The target is a DUF6455 domain-containing protein from Mesorhizobium.

Target sequence: MTFLDYLISADARTTLMDRMMRKLGVDRQLKVVADHTAVTKRAVDRCRSCGHQDECSVWLDEHQQADNPPDYCRNSDLIARLRHAAGQR

Starting minibinder sequence: SPIDRLIRKARERASEFSENDRRLLSQMIDKLRRAAEAEDESELAFLMFYIRMAVSQPDPEAFLDL

Computed backbone of the complex, before any changes:
Amino acid sequence: MTFLDYLISADARTTLMDRMMRKLGVDRQLKVVADHTAVTKRAVDRCRSCGHQDECSVWLDEHQQADNPPDYCRNSDLIARLRHAAGQR
Amino acid sequence: SPIDRLIRKARERASEFSENDRRLLSQMIDKLRRAAEAEDESELAFLMFYIRMAVSQPDPEAFLDL
């Protein structure tokens, strides 16, 4: 039960995180940063601690394109760093 | 299970990837199964995210060249 609850949560949160990173154009940048495995793990953990998953899902449905994540997104600093790195290429 | 669904999606799109990318994806799927068996939550979350990102690509030819 507890591990199954984790699987369901991780599936939901990795789905939202993939949608967010793709919408903001930074999904491929995450793989090329130093220590990307640890960076990705921390990003997923931040998303799992977020209480705004329903708001996040609605926001993703309502925005065709975006330059910035919603204000409550705990990965906003990471996304900004990834976008800066993408711009320098 | 969420893991089985993700692996099924990866297999559906496997023919769209290059041989090298298919090999890398297969290795990530093997790691995902091992992480699930070990109940390694961090590794599981990481692998679920990257496999999902790979199988969600509109243009798969450039994904694993990063």

Every structure and outcome here is a computer prediction of the interface, and none is a laboratory measurement.

## Step 1: M53R

What happens when M53R puts a positive charge in the binder's third helix? Predicted affinity falls. Met53 rests against the target's Asp27 and has a backbone hydrogen bond with its Arg22. Arginine instead forms a salt bridge with target Asp18 and bonds to the Asp27 backbone, while the binder's Arg52 and Gln57 lose hydrogen bonds. The new charge pair may cost more in disturbed neighbours than it earns.

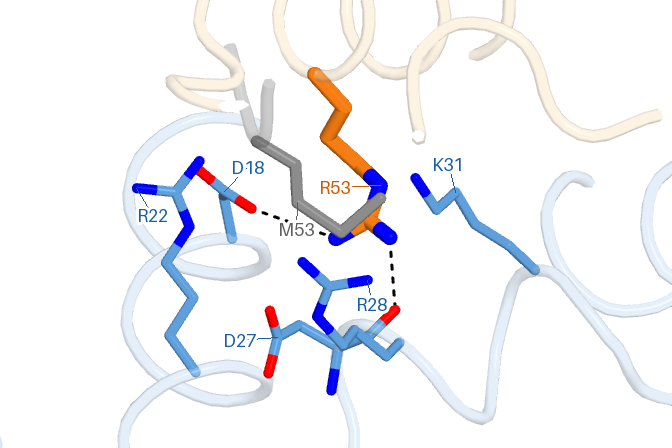
M53R, with the old side chain gray, the new one orange, and target residues including Asp18, Arg22 and Asp27 blue. These views use one predicted model apiece and draw its polar contacts as dashes; some don't hold up in repeat predictions, and the text doesn't count them.

## Step 2: F49R

How does arginine fare one turn earlier, as F49R? It scores far below the baseline. Phe49 lies against the target's Thr14, Met17, Asp18, Leu30 and Thr40, whereas the mutant cannot be placed reliably. Burying a charge in this partly hydrophobic patch is probably costly, even with Asp18 nearby.

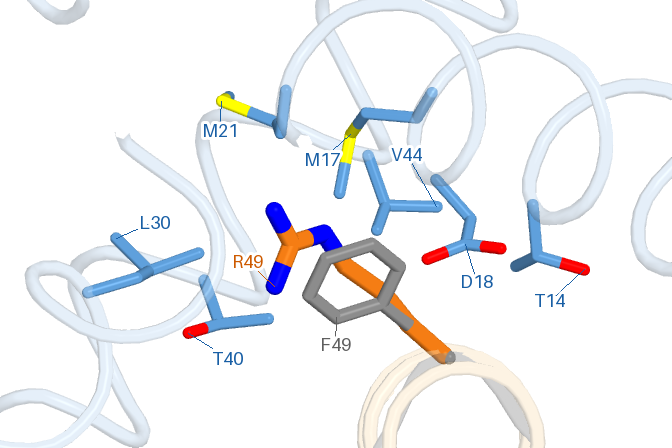
F49R overlaid on the baseline pose, among target Thr14, Met17, Leu30 and Thr40.

## Step 3: Y50H/R52P/D59E

What should we expect from Y50H/R52P/D59E, in helix 3 and the following loop? Predicted affinity falls steeply, and the pose becomes uncertain. In the baseline, Tyr50 touches target Lys31, Arg52 pairs with target Asp11, and Asp59 only grazes target Arg28. Proline removes that charge pair and tends to break helices, making it a suspect, though its effect is not isolated.

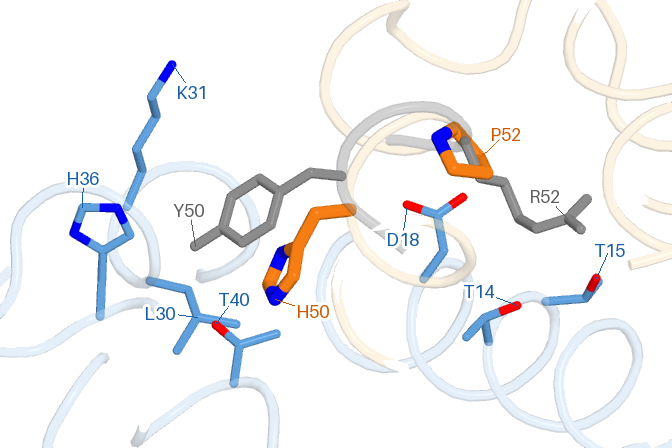
Y50H and R52P overlaid on the baseline pose, near target Thr15, Asp18 and Lys31.

## Step 4: M48I

Does swapping one hydrophobic residue for another, M48I, matter? Yes, the design scores below the baseline. Met48 reaches from helix 3 to the target's Ala10 and Asp11, while isoleucine yields no dependable pose. A side chain that branches close to the backbone may fit less easily than flexible methionine.

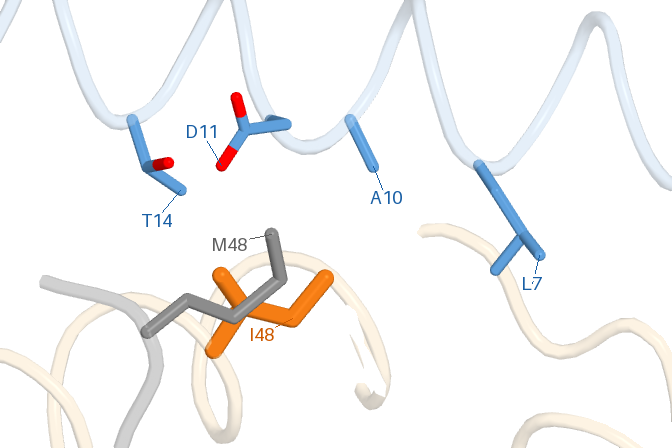
M48I beside target Leu7, Ala10, Asp11 and Thr14.

## Step 5: E39P/Y50L/L64D

Where does E39P/Y50L/L64D, spread over a loop and helices 3 and 4, leave the design? Far below the baseline. Beforehand, Glu39 meets target Phe3, and Tyr50 meets target Lys31, which Leu64 just brushes. Afterwards the binder's position is unclear, so the contacts cannot tell us which mutation does the damage.

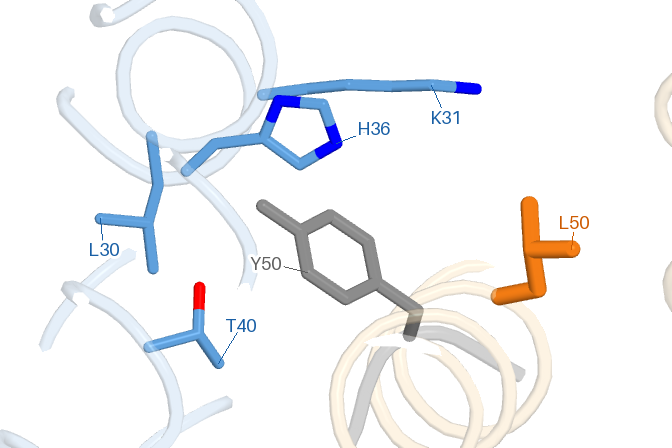
Y50L overlaid on the baseline pose, near target Lys31, His36 and Thr40.

## Step 6: F46Q

What if F46Q makes a helix 3 position polar? Predicted affinity falls sharply. Phe46 covers the target's Thr37 and Thr40, and with glutamine no clear arrangement emerges. Threonine carries a methyl group as well as a hydroxyl, so this surface plausibly prefers a nonpolar partner.

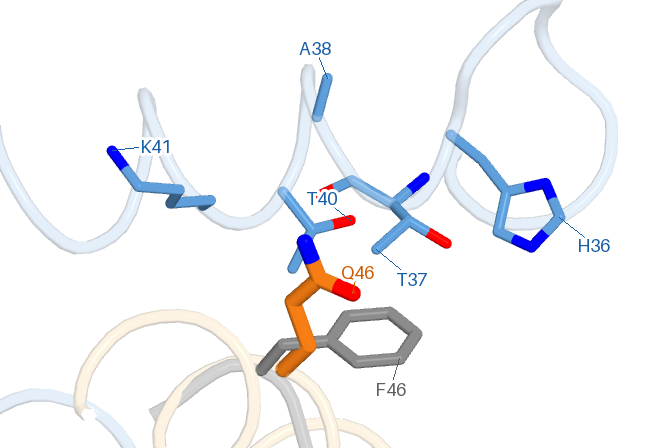
F46Q overlaid on the baseline pose, facing target Thr37, Thr40 and Lys41.

## Step 7: E39F/F46R/Q57W

How does E39F/F46R/Q57W do, with aromatic rings in the loops and a charge in helix 3? It scores far below the baseline, without a trustworthy pose. The original residues meet the target's Phe3, its Thr37 and Thr40, and its Asp27, respectively. Another polar residue at 46 echoes step 6, but the loop mutations could share the blame.

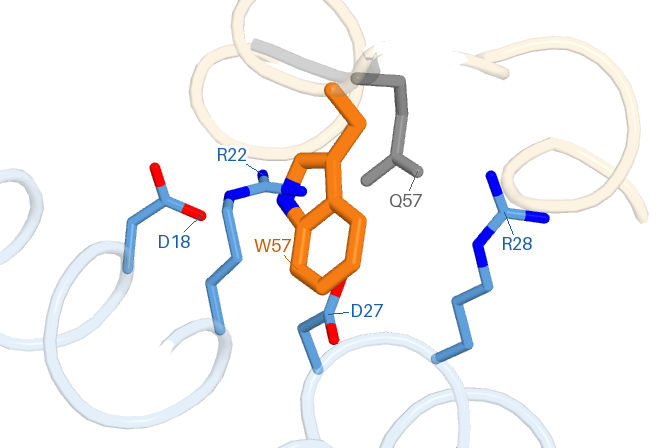
Q57W overlaid on the baseline pose, near target Arg22, Asp27 and Arg28.

## Step 8: R5E/E41D/Y50F

What comes of R5E/E41D/Y50F, a charge reversal in helix 1 with conservative swaps in helix 3? A large fall in predicted affinity. In the baseline, Arg5 forms a salt bridge with target Asp11, Glu41 meets target Tyr6, and Tyr50 meets target Lys31. Glutamate at 5 might repel Asp11, but the mutant's contacts are too uncertain to confirm that.

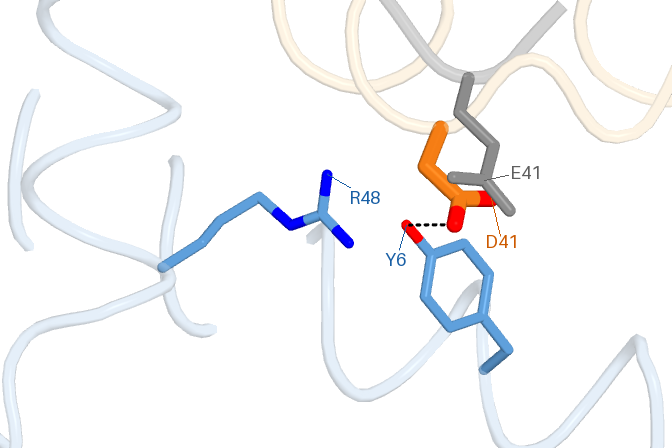
E41D beside target Tyr6 and Arg48.

## Step 9: R52Y/P58Q/A62D

Which way does R52Y/P58Q/A62D move predicted affinity? Steeply down, leaving no reliable pose. Pro58 in the loop hardly reaches the target, and Ala62 in helix 4 has no consistent contact. Arg52, however, pairs with target Asp11 and hydrogen bonds to target Thr15. Losing its charge is a plausible cause, as in step 3, though again other mutations come along.

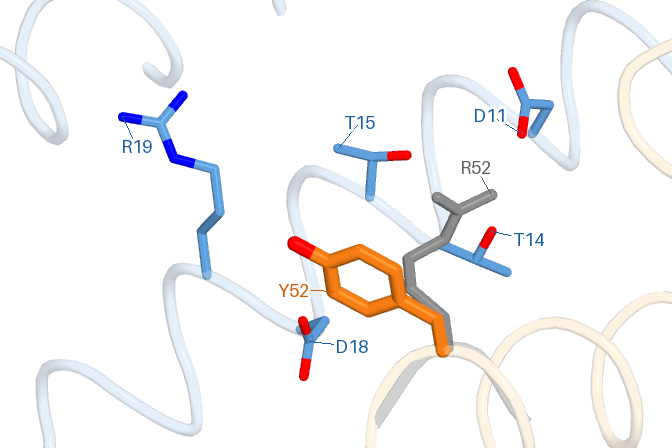
R52Y overlaid on the baseline pose, among target Asp11, Thr15 and Asp18.

## Step 10: M48F

How does an aromatic ring, M48F, compare with methionine? It scores below the baseline. The packing against target Ala10 and Asp11 gives way to an uncertain placement. Since isoleucine also loses here, the site seems to need methionine's slim, adaptable shape as well as its hydrophobicity.

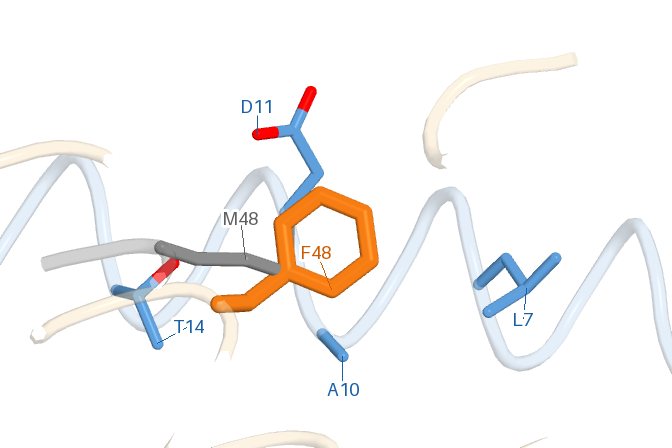
M48F facing target Leu7, Ala10, Asp11 and Thr14.

## Step 11: F46L

And if F46L replaces a ring with leucine? Predicted affinity rises, and this design becomes the baseline. Where Phe46 covers target Thr37 and Thr40, Leu46 sits against Thr40 and the target's Lys41. The binder's Pro2 and Leu66 also pick up target Ile8 and Lys31, respectively. Leucine keeps the nonpolar character that glutamine and arginine lack, and its smaller size may let the binder settle better.

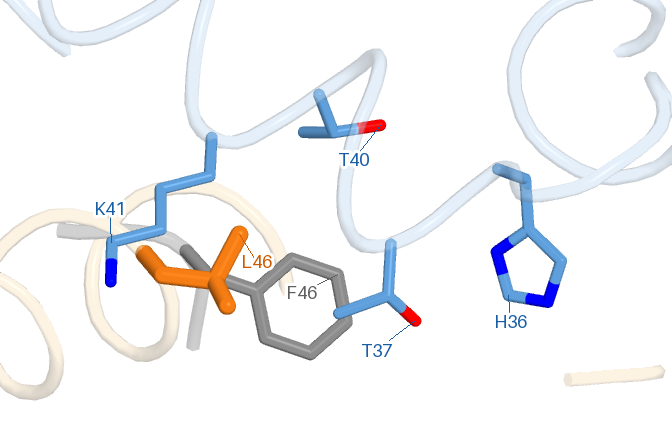
F46L among target His36, Thr37, Thr40 and Lys41.

## Step 12: A45Y/M48N/F49L

What does A45Y/M48N/F49L do in the middle of helix 3? It sends predicted affinity far down, and the pose is unresolved. Ala45 only skims target residues such as Tyr6 and Val44, while Met48 and Phe49 lie along the stretch from target Ala10 to Asp18. Tyrosine may be too bulky, or asparagine too polar, but this result cannot judge any one mutation.

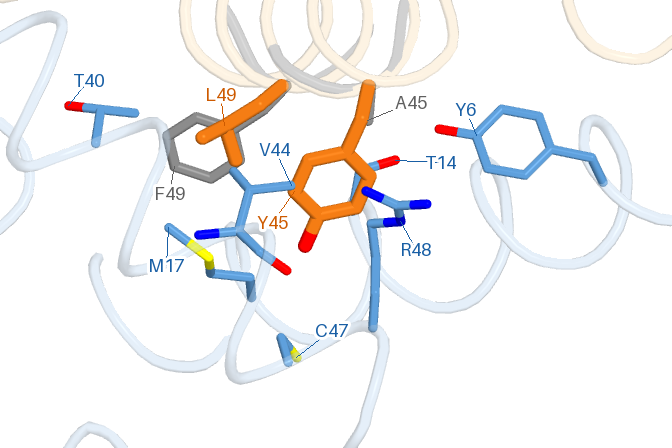
F49L and A45Y overlaid on the baseline pose, near target Tyr6, Met17 and Val44.

## Step 13: E41K/S56N/Q57N

What about E41K/S56N/Q57N, around the two ends of helix 3? It scores far above the baseline, and all three mutations are kept. The binder's Lys41 retains glutamate's contacts with target Tyr6 and adds packing against Phe3. Asn56 preserves the hydrogen bond to target Asp18 and reaches Arg22. Asn57 hydrogen bonds to target Asp27 and Arg28, which Gln57 only grazes in the step 11 design.

Nearby, the binder's Glu43 gains a salt bridge with the target's own Lys41, and Ala45 closes on target Val44, although some contacts elsewhere disappear. Better anchoring at both ends is a reasonable inference, with the credit undivided.

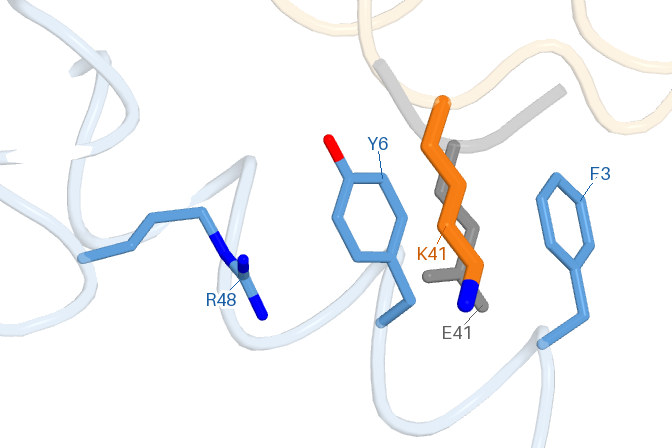
E41K beside target Phe3, Tyr6 and Arg48.

## Step 14: S42A/F49L/A62I

Where does S42A/F49L/A62I land? Above the baseline, which it replaces. Ala42 still touches target Lys41, and Ile62 keeps a backbone hydrogen bond with target Lys31. Leu49 holds target Thr14, Met17 and Asp18 but gives up Leu30 and Thr40. Meanwhile the binder's Met53 takes up Leu30 and Met48 reaches target Leu7, perhaps offsetting contacts lost by Asn56 and Asn57.

Notice that F49L also appears in step 12. A mutation in a losing group can do well in different company.

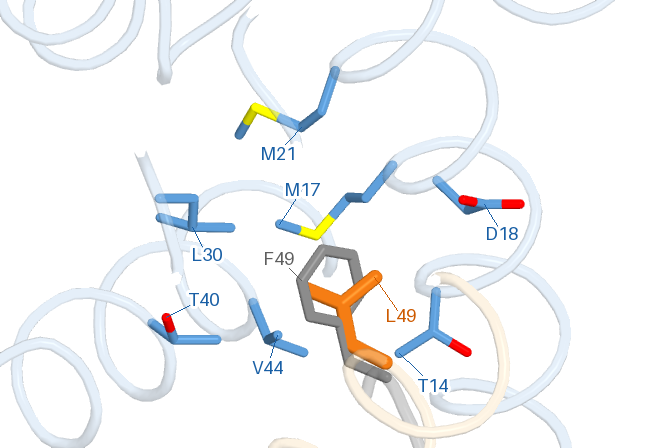
F49L among target Thr14, Met17, Asp18, Leu30 and Thr40.

## Step 15: N57W

How does the loop after helix 3 respond to N57W? Predicted affinity falls a long way. Asn57 now only brushes target Arg22, yet with tryptophan the binder has no convincing placement. Lost contacts hardly explain this. The large ring may crowd the site or change the loop's shape.

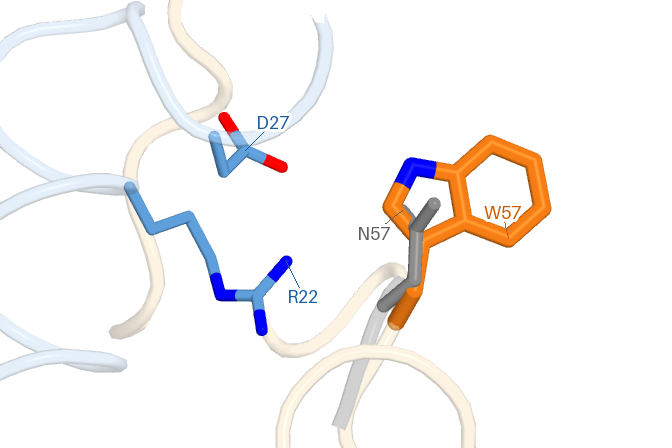
N57W overlaid on the baseline pose, near target Arg22 and Asp27.

## Step 16: K41P/A42S/Y50E

What follows from K41P/A42S/Y50E, all in helix 3? The design scores far below the baseline. By now Tyr50 lies against target Lys31, His36 and Thr40 and hydrogen bonds to His36 and Thr40, whereas glutamate engages only His36. Pro41 keeps target Tyr6 but loses Phe3. Ser42 makes a backbone hydrogen bond with target Lys41, whose salt bridge to the binder's Glu43 disappears. Any of these changes could contribute.

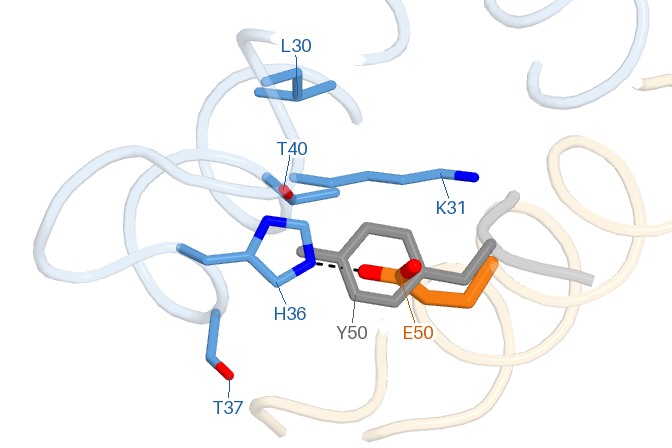
Y50E facing target Lys31, His36 and Thr40.

## Step 17: L46F

With its surroundings changed, how does position 46 take the reversal L46F? Predicted affinity falls. Both side chains touch target Thr37, Thr40 and Lys41, so the difference may be indirect. The binder's Leu44 gains target Leu7, but Tyr50 loses its bond to the target's His36 backbone and Leu64 leaves target Lys31. As in step 11, the smaller residue appears to seat the binder better.

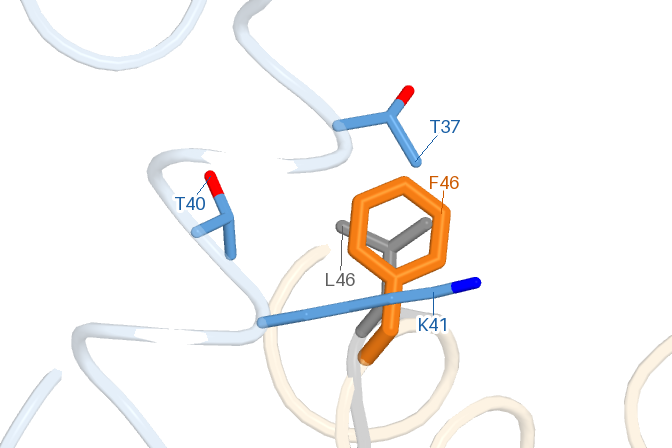
L46F against target Thr37, Thr40 and Lys41.

## Step 18: D65T

What does D65T change, in the binder's tail? Predicted affinity rises, and the mutation is kept. Asp65 scarcely reaches target His36, while Thr65 makes a backbone hydrogen bond with target Lys31. The binder's Asn56, Asn57 and Asp59 gain contacts with target Arg22, Asp27 and Arg28, respectively, as Leu44 and Met53 shed some of theirs. Threonine may help by altering how the tail lies.

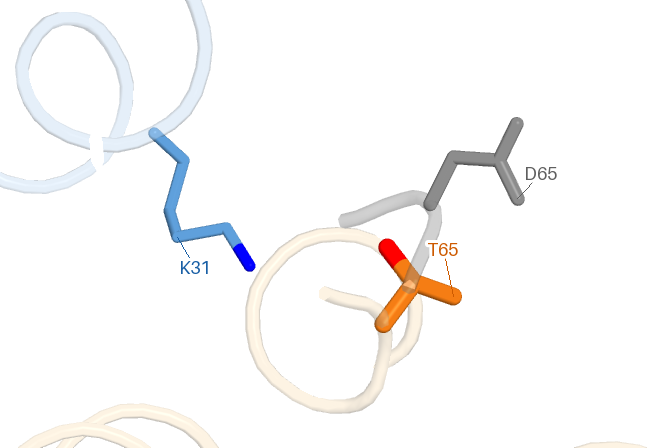
D65T beside target Lys31.

## What this target wants

The best design carries E41K/S42A/F46L/F49L/S56N/Q57N/A62I/D65T. It scores far above the start, and its interface is predicted with confidence.

Final sequence: SPIDRLIRKARERASEFSENDRRLLSQMIDKLRRAAEAEDKAELALLMLYIRMAVNNPDPEIFLTL

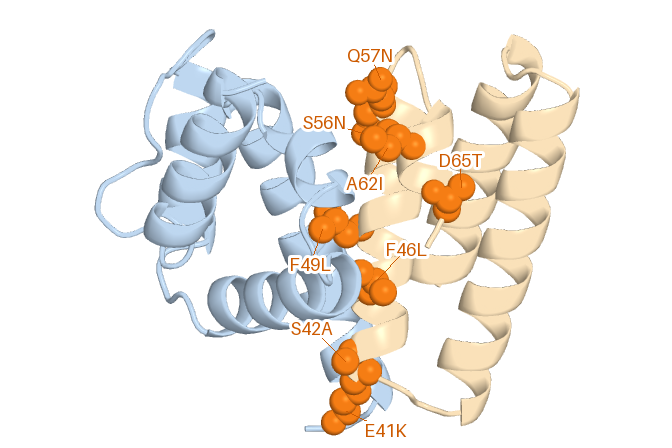
The whole final complex, with the target pale blue, the binder pale orange, and side chains that differ from the start as orange spheres.

The predictions favor an interface carried by the binder's third helix, with a nonpolar centre of moderate size. That means leucine at 46 against target Thr37, Thr40 and Lys41, flexible methionine at 48 over target Leu7, Ala10 and Asp11, and leucine or phenylalanine at 49 beside target Met17. At 53, methionine is preferred to arginine.

Around that centre, the favored designs keep Arg5 and Arg52 paired with target Asp11, and Tyr50 bonded to target His36 and Thr40. They place lysine at 41 against target Phe3 and Tyr6, and asparagines at 56 and 57 by target Asp18 and Asp27. These preferences are less certain because those positions change only in groups. Threonine at 65, near target Lys31, helps as a single mutation.

The predictions argue against polar or charged replacements in the nonpolar centre, branched or aromatic residues at 48, tryptophan at 57, and combinations that remove Arg5, Tyr50 or Arg52.